# Side-chain replacements in an antibody Fv against a Rothia PqqD family protein

A glutamate in a loop just beyond a helix stood out in the binding site on this PqqD family protein from Rothia, because both chains of the starting antibody Fv converged on it. All structures and changes in binding described here came from computation rather than experiment.

Target sequence: MEKQIDPLYLRAEHTAFVYETDLDDSQEGSDKLYLANLLTSELLVLEGSGPVIWDLLDEPKTANTLMTQVAETFEVSVETVEGPVLSFLSSLENQGFVQH

Starting design: VH: EVQLQESGPSLVKPSQTLSLTCSVTGDSITNGYWSWIRKFPGNKLEYMGYISDSGSTYYHPSLKSRISITRDTSKNQYYLQLNSVTTEDTATYYCASIARGVWGAGTTVTVSS VL: DIVLTQSPATLSVTPGDSVSLSCRASQSVGRILHWYQQKSHESPRLLIKYTSQRASGIPSRFSGSGSGTDFTLSINSVETEDFGMYFCQQRYKSPNTFGGGTKLEIK

Predicted structure:
């Protein structure tokens, strides 16, 4: 038997973000989201599904809860999003934009 | 390019079952979620439910006792059954892939004696 | 269920006017809010996805903004083909709900 603790993931404190469409109303079809860590000056650009996954982290969630919501939002199987969501969480945590 | 087309009767009597077919071209219905939505007189939209890529279903709670969504992957079609209809079920019925933003043309169903 | 409230219910304008349509959510939906247009005798057409991203083929006079609970669809210089119904939809949380709609009509 394995004991498992499902940590809650959340956006790191001192993160600023802005959608590209909010910067320039002539940007047609842009899906870009700019993140900045205001303490470290680290910068990140999210595209594609990343901005949507970021939106779903507006409240703390376990990885499993997040996967379920992402799957419903994009109307695909949980198996399809498992890898991308876990990679998103790991990558953003390593860069200081997500914590648990 | 994904296209959806509804088919079925335009008139159903109260207490009967409304049955509609959605024929899908341009992608397999095993890819993504496939929805039914209806628009009432007065332009109110109601999301009725979906069938997922795995064949699992979701139904709006207000309809759960009366609704069934099924599919036939060999025909690339999915279906709506709505049991025990009343005049309040008179609406235009749409099939849609909501995530793709693609809707069928809609079929108007009148429930009347 | 997340309730989406659209206002005004009807907006009467002259072609060439610029207008804004409001959609308010009963709880935050982040930016996972879409806009549809439905003209008489047509199926709904996706205009704006994820608050501000124009769908393919949608003219630049349509734009969207907002976040959380307050969202706006803007139409710069309304054209005669723009008259019809406009709906917002949230896909943040099941069931995916629609607003009650705004009718854009000629004055």
């Amino acid at each position: 038997m394995e004991k498992q603790i499902d940590p809650l993931y959340l956006r790191a404190e001192h993160t600023a973000f802005v959608y590209e469409t909010d910067l320039d109303d002539s940007q047609e079809g842009s899906d870009k989201l700019y993140l900045a860590n205001l303490l470290t000056s680290e910068l990140l650009v999210l595209e594609g599904s990343g901005p949507v996954i970021w939106d779903l982290l507006d409240e703390p969630k376990t990885a499993n809860t997040l996967m379920t919501q992402v799957a419903e939002t994009f109307e695909v199987s949980v198996e399809t999003v498992e890898g991308p969501v876990l990679s998103f969480l790991s990558s953003l945590e390593n860069q200081g934009f997500v914590q648990h | 390019e994904v296209q959806l087309q509804e088919s079925g009767p335009s008139l159903v009597k109260p207490s009967q079952t409304l049955s509609l077919t959605c024929s899908v071209t341009g992608d397999s219905i095993t890819n993504g979620y496939w929805s039914w939505i209806r628009k009432f007189p007065g332009n109110k939209l109601e999301y009725m439910g979906y069938i997922s890529d795995s064949g699992s279903t979701y139904y709006h709670p207000s309809l759960k006792s009366r609704i069934s969504i099924t599919r036939d992957t060999s025909k690339n079609q999915y279906y709506l059954q709505l049991n025990s209809v009343t005049t309040e079920d008179t609406a235009t019925y749409y099939c849609a892939s909501i995530a793709r933003g693609v809707w069928g043309a809609g079929t108007t169903v009148t429930v009347s004696s | 269920d997340i309730v989406l409230t659209q206002s005004p219910a009807t907006l009467s304008v002259t072609p060439g006017d610029s207008v804004s349509l409001s959609c308010r959510a009963s709880q935050s939906v982040g930016r996972i809010l879409h806009w549809y247009q439905q003209k008489s005798h047509e199926s709904p057409r996706l205009l704006i996805k994820y608050t501000s991203q124009r769908a393919s083929g949608i003219p630049s006079r349509f734009s969207g903004s907002g976040s959380g609970t307050d969202f706006t669809l803007s139409i710069n210089s309304v054209e005669t083909e723009d008259f019809g119904m406009y709906f917002c939809q949230q896909r943040y949380k099941s069931p995916n709900t629609f607003g009650g709609g705004t009718k854009l009509e000629i004055k």

Numbering runs sequentially along each chain. Binder residues are labelled heavy or light, and all others belong to the target. The glutamate, E75, initially met heavy Y33, heavy A99 and light R91, while the light chain also covered a helical patch containing V52, D55 and L56. Each candidate was made from, and compared with, the best design so far, called the incumbent.

## 1. Heavy D53S and light S28L

Heavy D53S with light S28L was predicted to leave the binder about as potent as the starting design. In CDR-H2, heavy D53 had rested against S77 and hydrogen-bonded to its backbone, whereas serine only grazed it. In CDR-L1, light S28 had brushed D58, and leucine found no stable partner. Light S52 also lost its hold on T21. These contacts appeared dispensable, and neither replacement was kept.

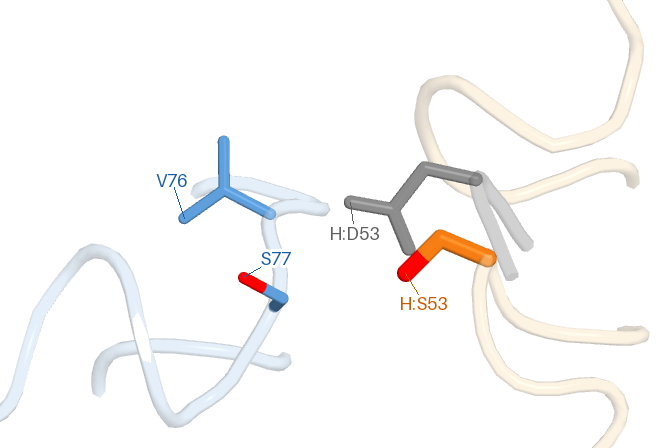
Heavy D53S near target V76 and S77, with the old side chain gray, the new one orange and target residues blue. Here and below, any dashes link polar atoms that lie close in one sampled model; the description keeps to bonds found in a majority of the models.

## 2. Light R54L

For light R54L, the predicted outcome was essentially unchanged affinity. The CDR-L2 arginine had lain against E28 in a target loop, and leucine made no lasting contact. That contact seemed to contribute little at this stage, and the incumbent stood.

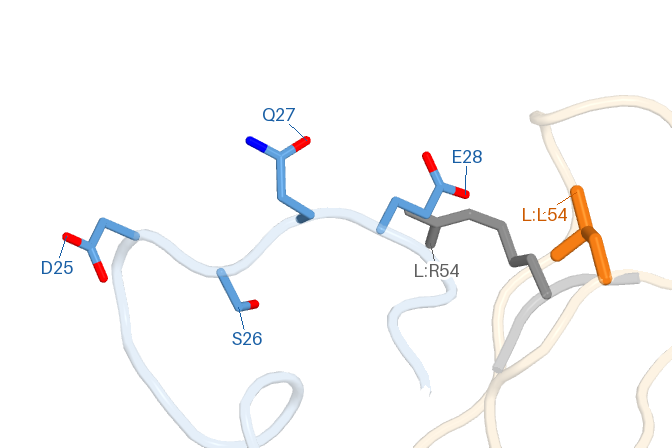
Light R54L beside target D25, S26, Q27 and E28.

## 3. Heavy Y33P and light R31E

Heavy Y33P with light R31E was a probable large impairment, according to the prediction. In CDR-H1, heavy Y33 had lain against E75 and V76 and hydrogen-bonded to the backbone of both. Light R31, in CDR-L1, had contacted Y19 and D55 and formed a salt bridge with D22. The candidate could not be placed reliably on the target and was discarded. Proline lacks a backbone NH, and glutamate would face acidic neighbours, so either replacement could have been responsible.

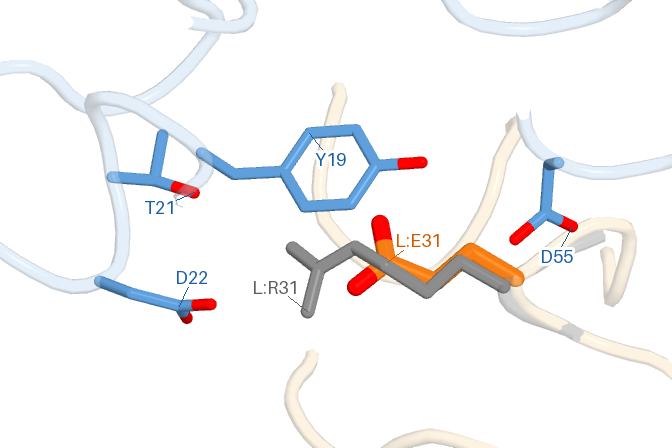
Light R31E with target Y19, T21, D22 and D55.

## 4. Heavy G32Y

Heavy G32Y produced tighter modelled binding than the incumbent. The CDR-H1 glycine had scarcely reached E75, whereas tyrosine settled against V76, plausibly burying more of that nonpolar side chain. Light Y50 also gained contact with F74. These gains seemed to outweigh changes at heavy D53, which lost its hydrogen bond to S77 and approached the like-charged E79. This candidate became the incumbent.

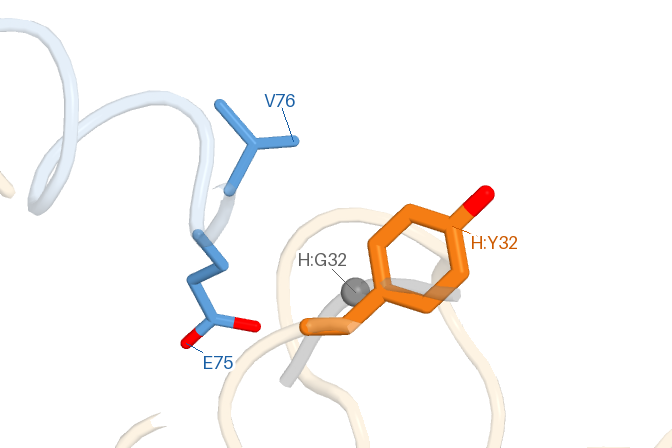
Heavy G32Y next to target E75 and V76.

## 5. Heavy D53Q and light Y50M

Predicted binding strength with heavy D53Q and light Y50M was far below the incumbent's. Heavy Q53 still touched S77 and removed the negative charge near E79. In CDR-L2, however, light Y50 had spanned V52, T73 and F74, and methionine reached only V52. Heavy Y33 also lost its backbone bond to E75 and its packing on V76. Removal of the broad aromatic ring was a plausible cause, although it was not tested alone. Both replacements were dropped.

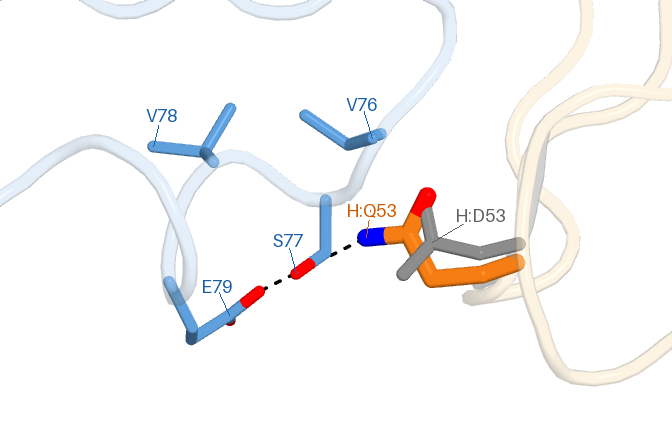
Heavy D53Q with target V76, S77, V78 and E79.

## 6. Light G30P and light R91K

Light G30P with light R91K was predicted to make the binder more potent. The CDR-L1 glycine had only skimmed D55, while proline packed against D55 and D58 and may have stiffened the loop. In CDR-L3, lysine preserved the arginine's salt bridge with E75 and a hydrogen bond to the T73 backbone, but gave up the bond to E72. Light R31 lost its backbone bond to D55, and light S94 its bond to E72. Added packing may have compensated, though the credit could not be divided. Both replacements entered the incumbent.

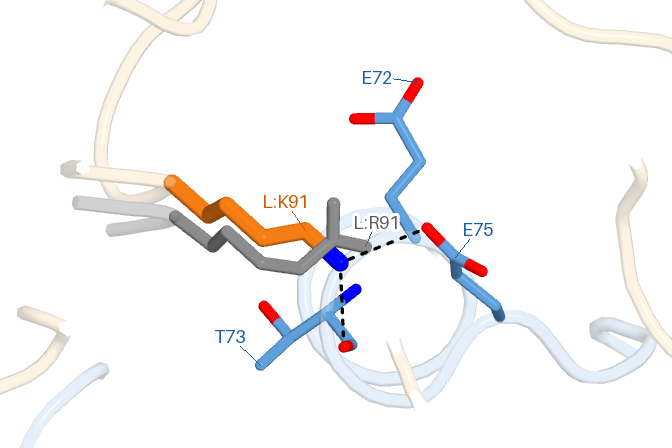
Light R91K facing target E72, T73 and E75.

## 7. Heavy Y33K and light S52T

For heavy Y33K with light S52T, the predicted outcome was a large loss of affinity. Heavy Y33 had covered E72, E75 and V76. Lysine still lay on E75 and bonded to the V76 backbone, but the wider packing and the backbone pairing with E75 disappeared. In CDR-L2, threonine touched T21 without the serine's hydrogen bond. Since that bond had also vanished in candidate 1 with little effect, the missing ring was the likelier cause. The incumbent was retained.

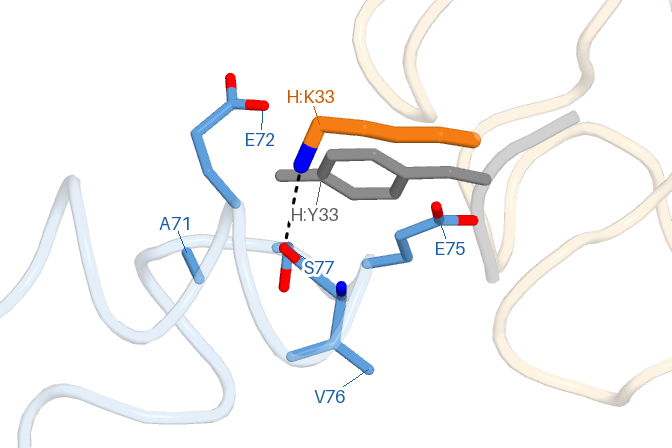
Heavy Y33K with target A71, E72, E75, V76 and S77.

## 8. Light P30A and light K91I

Light P30A with light K91I emerged from the prediction as a probable improvement. Alanine kept the proline's contact with D58 but not with D55. Isoleucine had no persistent target partner, so the lysine's bonds to E75 and T73 were lost. Light R31 also released T21 and D22, while light R54 gained G29. The contacts did not explain the gain, but they suggested that the salt bridges to E75 and D22 were not essential. Both replacements were carried forward.

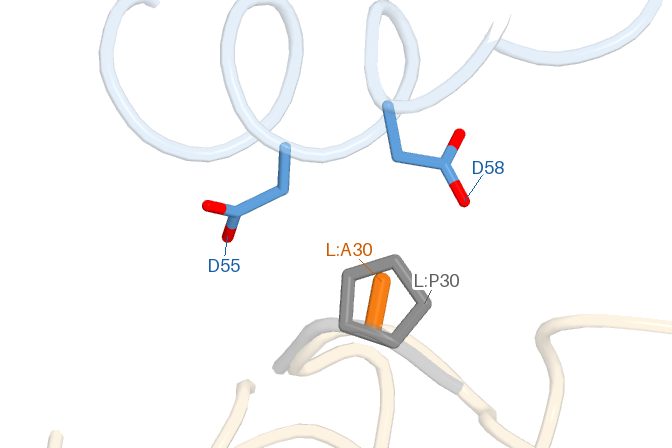
Light P30A beside target D55 and D58.

## 9. Heavy Y33F

Heavy Y33F gave computed binding roughly equivalent to the incumbent's. Phenylalanine no longer reached E72, but preserved the packing on E75 and V76 and the backbone pairing with E75. The hydroxyl therefore seemed to matter little. Tyrosine remained in place.

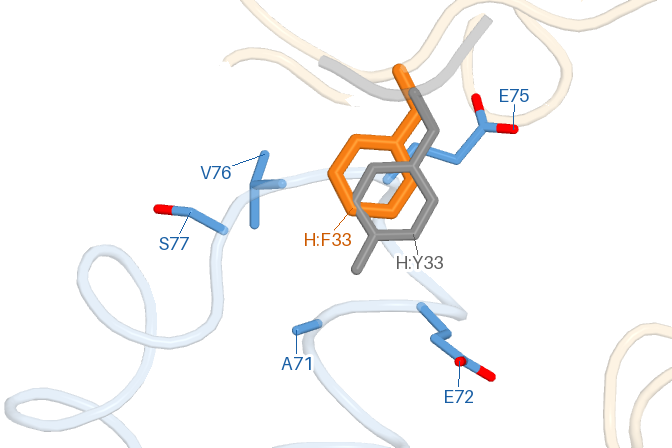
Heavy Y33F against target A71, E72, E75, V76 and S77.

## 10. Heavy Y50F and light Y92F

Expected binding strength with heavy Y50F and light Y92F was lower than the incumbent's. Each replacement removed a hydroxyl that had hydrogen-bonded to a target carboxylate: E72 for heavy Y50 in CDR-H2, and D58 for light Y92 in CDR-L3. Heavy F50 merely lay against E72, and light F92 against L56 and D58, while contacts shifted in CDR-L1 and CDR-L2. At least one hydroxyl probably mattered, and both tyrosines were kept.

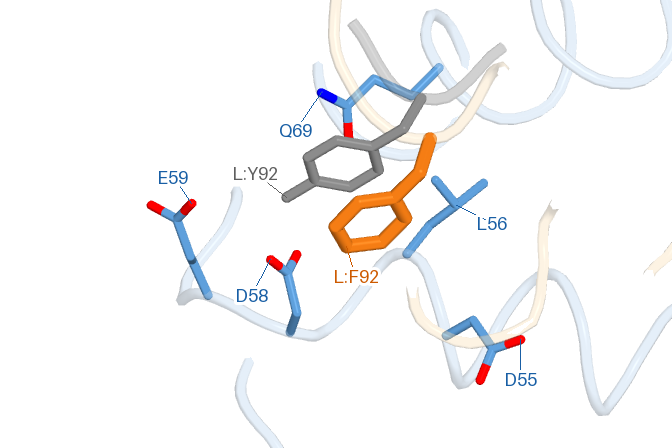
Light Y92F with target D55, L56, D58, E59 and Q69.

## 11. Heavy D53N

Heavy D53N was predicted to leave potency about equal. Asparagine rested on S77 just as aspartate had, suggesting that charge here was unimportant even on this acidic target. The incumbent was unchanged.

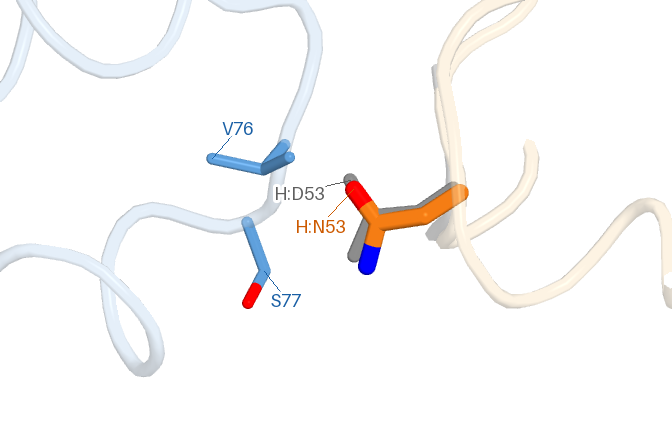
Heavy D53N near target V76 and S77.

## 12. Heavy Y32R and heavy A99K

For heavy Y32R with heavy A99K, the predicted outcome was much weaker affinity. Arginine only brushed E75 and V76, giving up the tyrosine's packing on V76. In CDR-H3, lysine retained the alanine's contacts with F74 and E75, including the backbone hydrogen bond. Neither new charge formed a salt bridge, and heavy Y33 lost its backbone pairing with E75. Lost packing or crowding by the lysine could have disturbed this loop contact. Neither replacement was adopted.

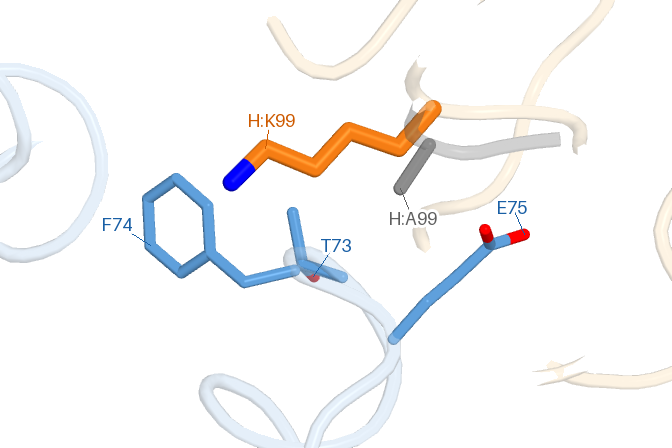
Heavy A99K beside target T73, F74 and E75.

## 13. Heavy Y50R

Heavy Y50R was a probable wash in the prediction. A salt bridge with E72 replaced the tyrosine's hydrogen bond, and light I91 came into contact with T73. Either polar partner seemed to satisfy E72, with no net benefit from the charge. The incumbent kept its tyrosine.

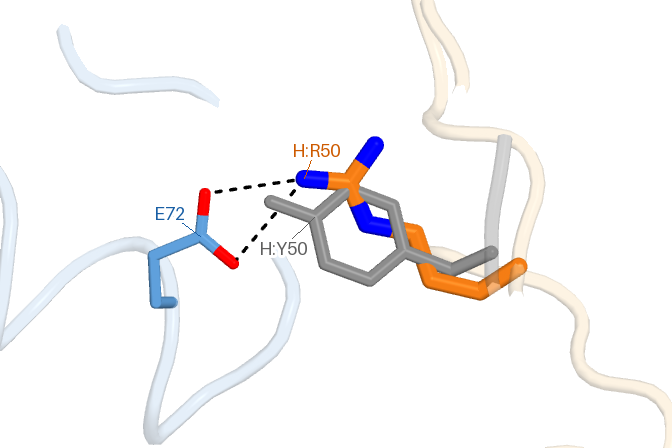
Heavy Y50R facing target E72.

## 14. Heavy Y33W

Heavy Y33W produced modelled binding comparable to the incumbent's. Tryptophan reproduced the packing on E72, E75 and V76 and the backbone pairing with E75. The position apparently accepted different aromatic rings without rewarding extra size, and the replacement was not kept.

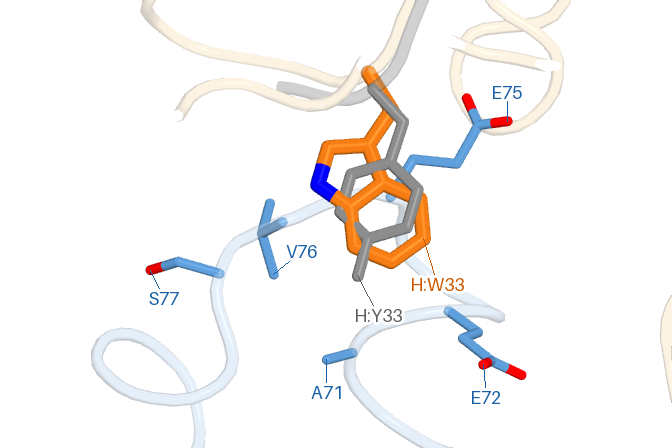
Heavy Y33W against target A71, E72, E75, V76 and S77.

## 15. Light I32T

Predicted binding strength for light I32T fell below the incumbent's. The CDR-L1 isoleucine had packed against L56, which the smaller, more polar threonine hardly reached. New hydrogen bonds from heavy Y33 to V76 and light S94 to E72 apparently did not offset the lost hydrophobic contact. Isoleucine was retained.

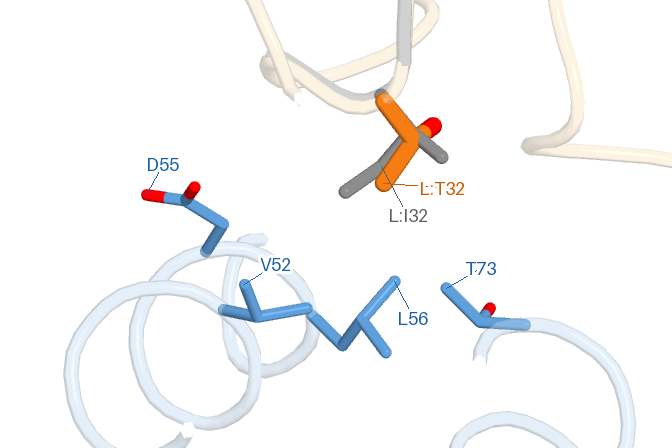
Light I32T with target V52, D55, L56 and T73.

## The final design and what the target favored

Candidate 8 was the best overall, differing from the start by heavy G32Y, light G30A and light R91I. Its interface was modelled with confidence, and its predicted binding was far stronger than that of the starting design.

Final design: VH: EVQLQESGPSLVKPSQTLSLTCSVTGDSITNYYWSWIRKFPGNKLEYMGYISDSGSTYYHPSLKSRISITRDTSKNQYYLQLNSVTTEDTATYYCASIARGVWGAGTTVTVSS VL: DIVLTQSPATLSVTPGDSVSLSCRASQSVARILHWYQQKSHESPRLLIKYTSQRASGIPSRFSGSGSGTDFTLSINSVETEDFGMYFCQQIYKSPNTFGGGTKLEIK

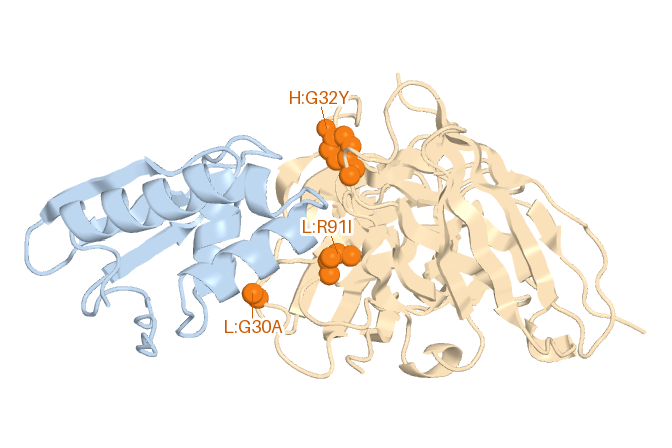
The whole final complex, with the target pale blue, the binder pale orange and side chains that differ from the start as orange spheres.

The predictions favored close packing and backbone hydrogen bonds around the E75 loop. Heavy Y32 covered V76, heavy position 33 accepted tyrosine, phenylalanine or tryptophan, and the backbones of heavy Y33, I98 and A99 bonded to E75. On the light chain, they favored hydrophobic I32 against L56 and, less certainly, aromatic Y50 across V52, T73 and F74. They also supported keeping hydrogen-bonding side chains at heavy 50 and light 92, facing E72 and D58. Heavy 53 and light 54 appeared more tolerant.

Despite the site's acidity, the predictions gave little reason to add positive charge or to preserve a salt bridge from light 91. They argued against threonine at light 32 and, from paired replacements only, against non-aromatic residues at heavy 32, heavy 33 or light 50, lysine at heavy 99 and glutamate at light 31.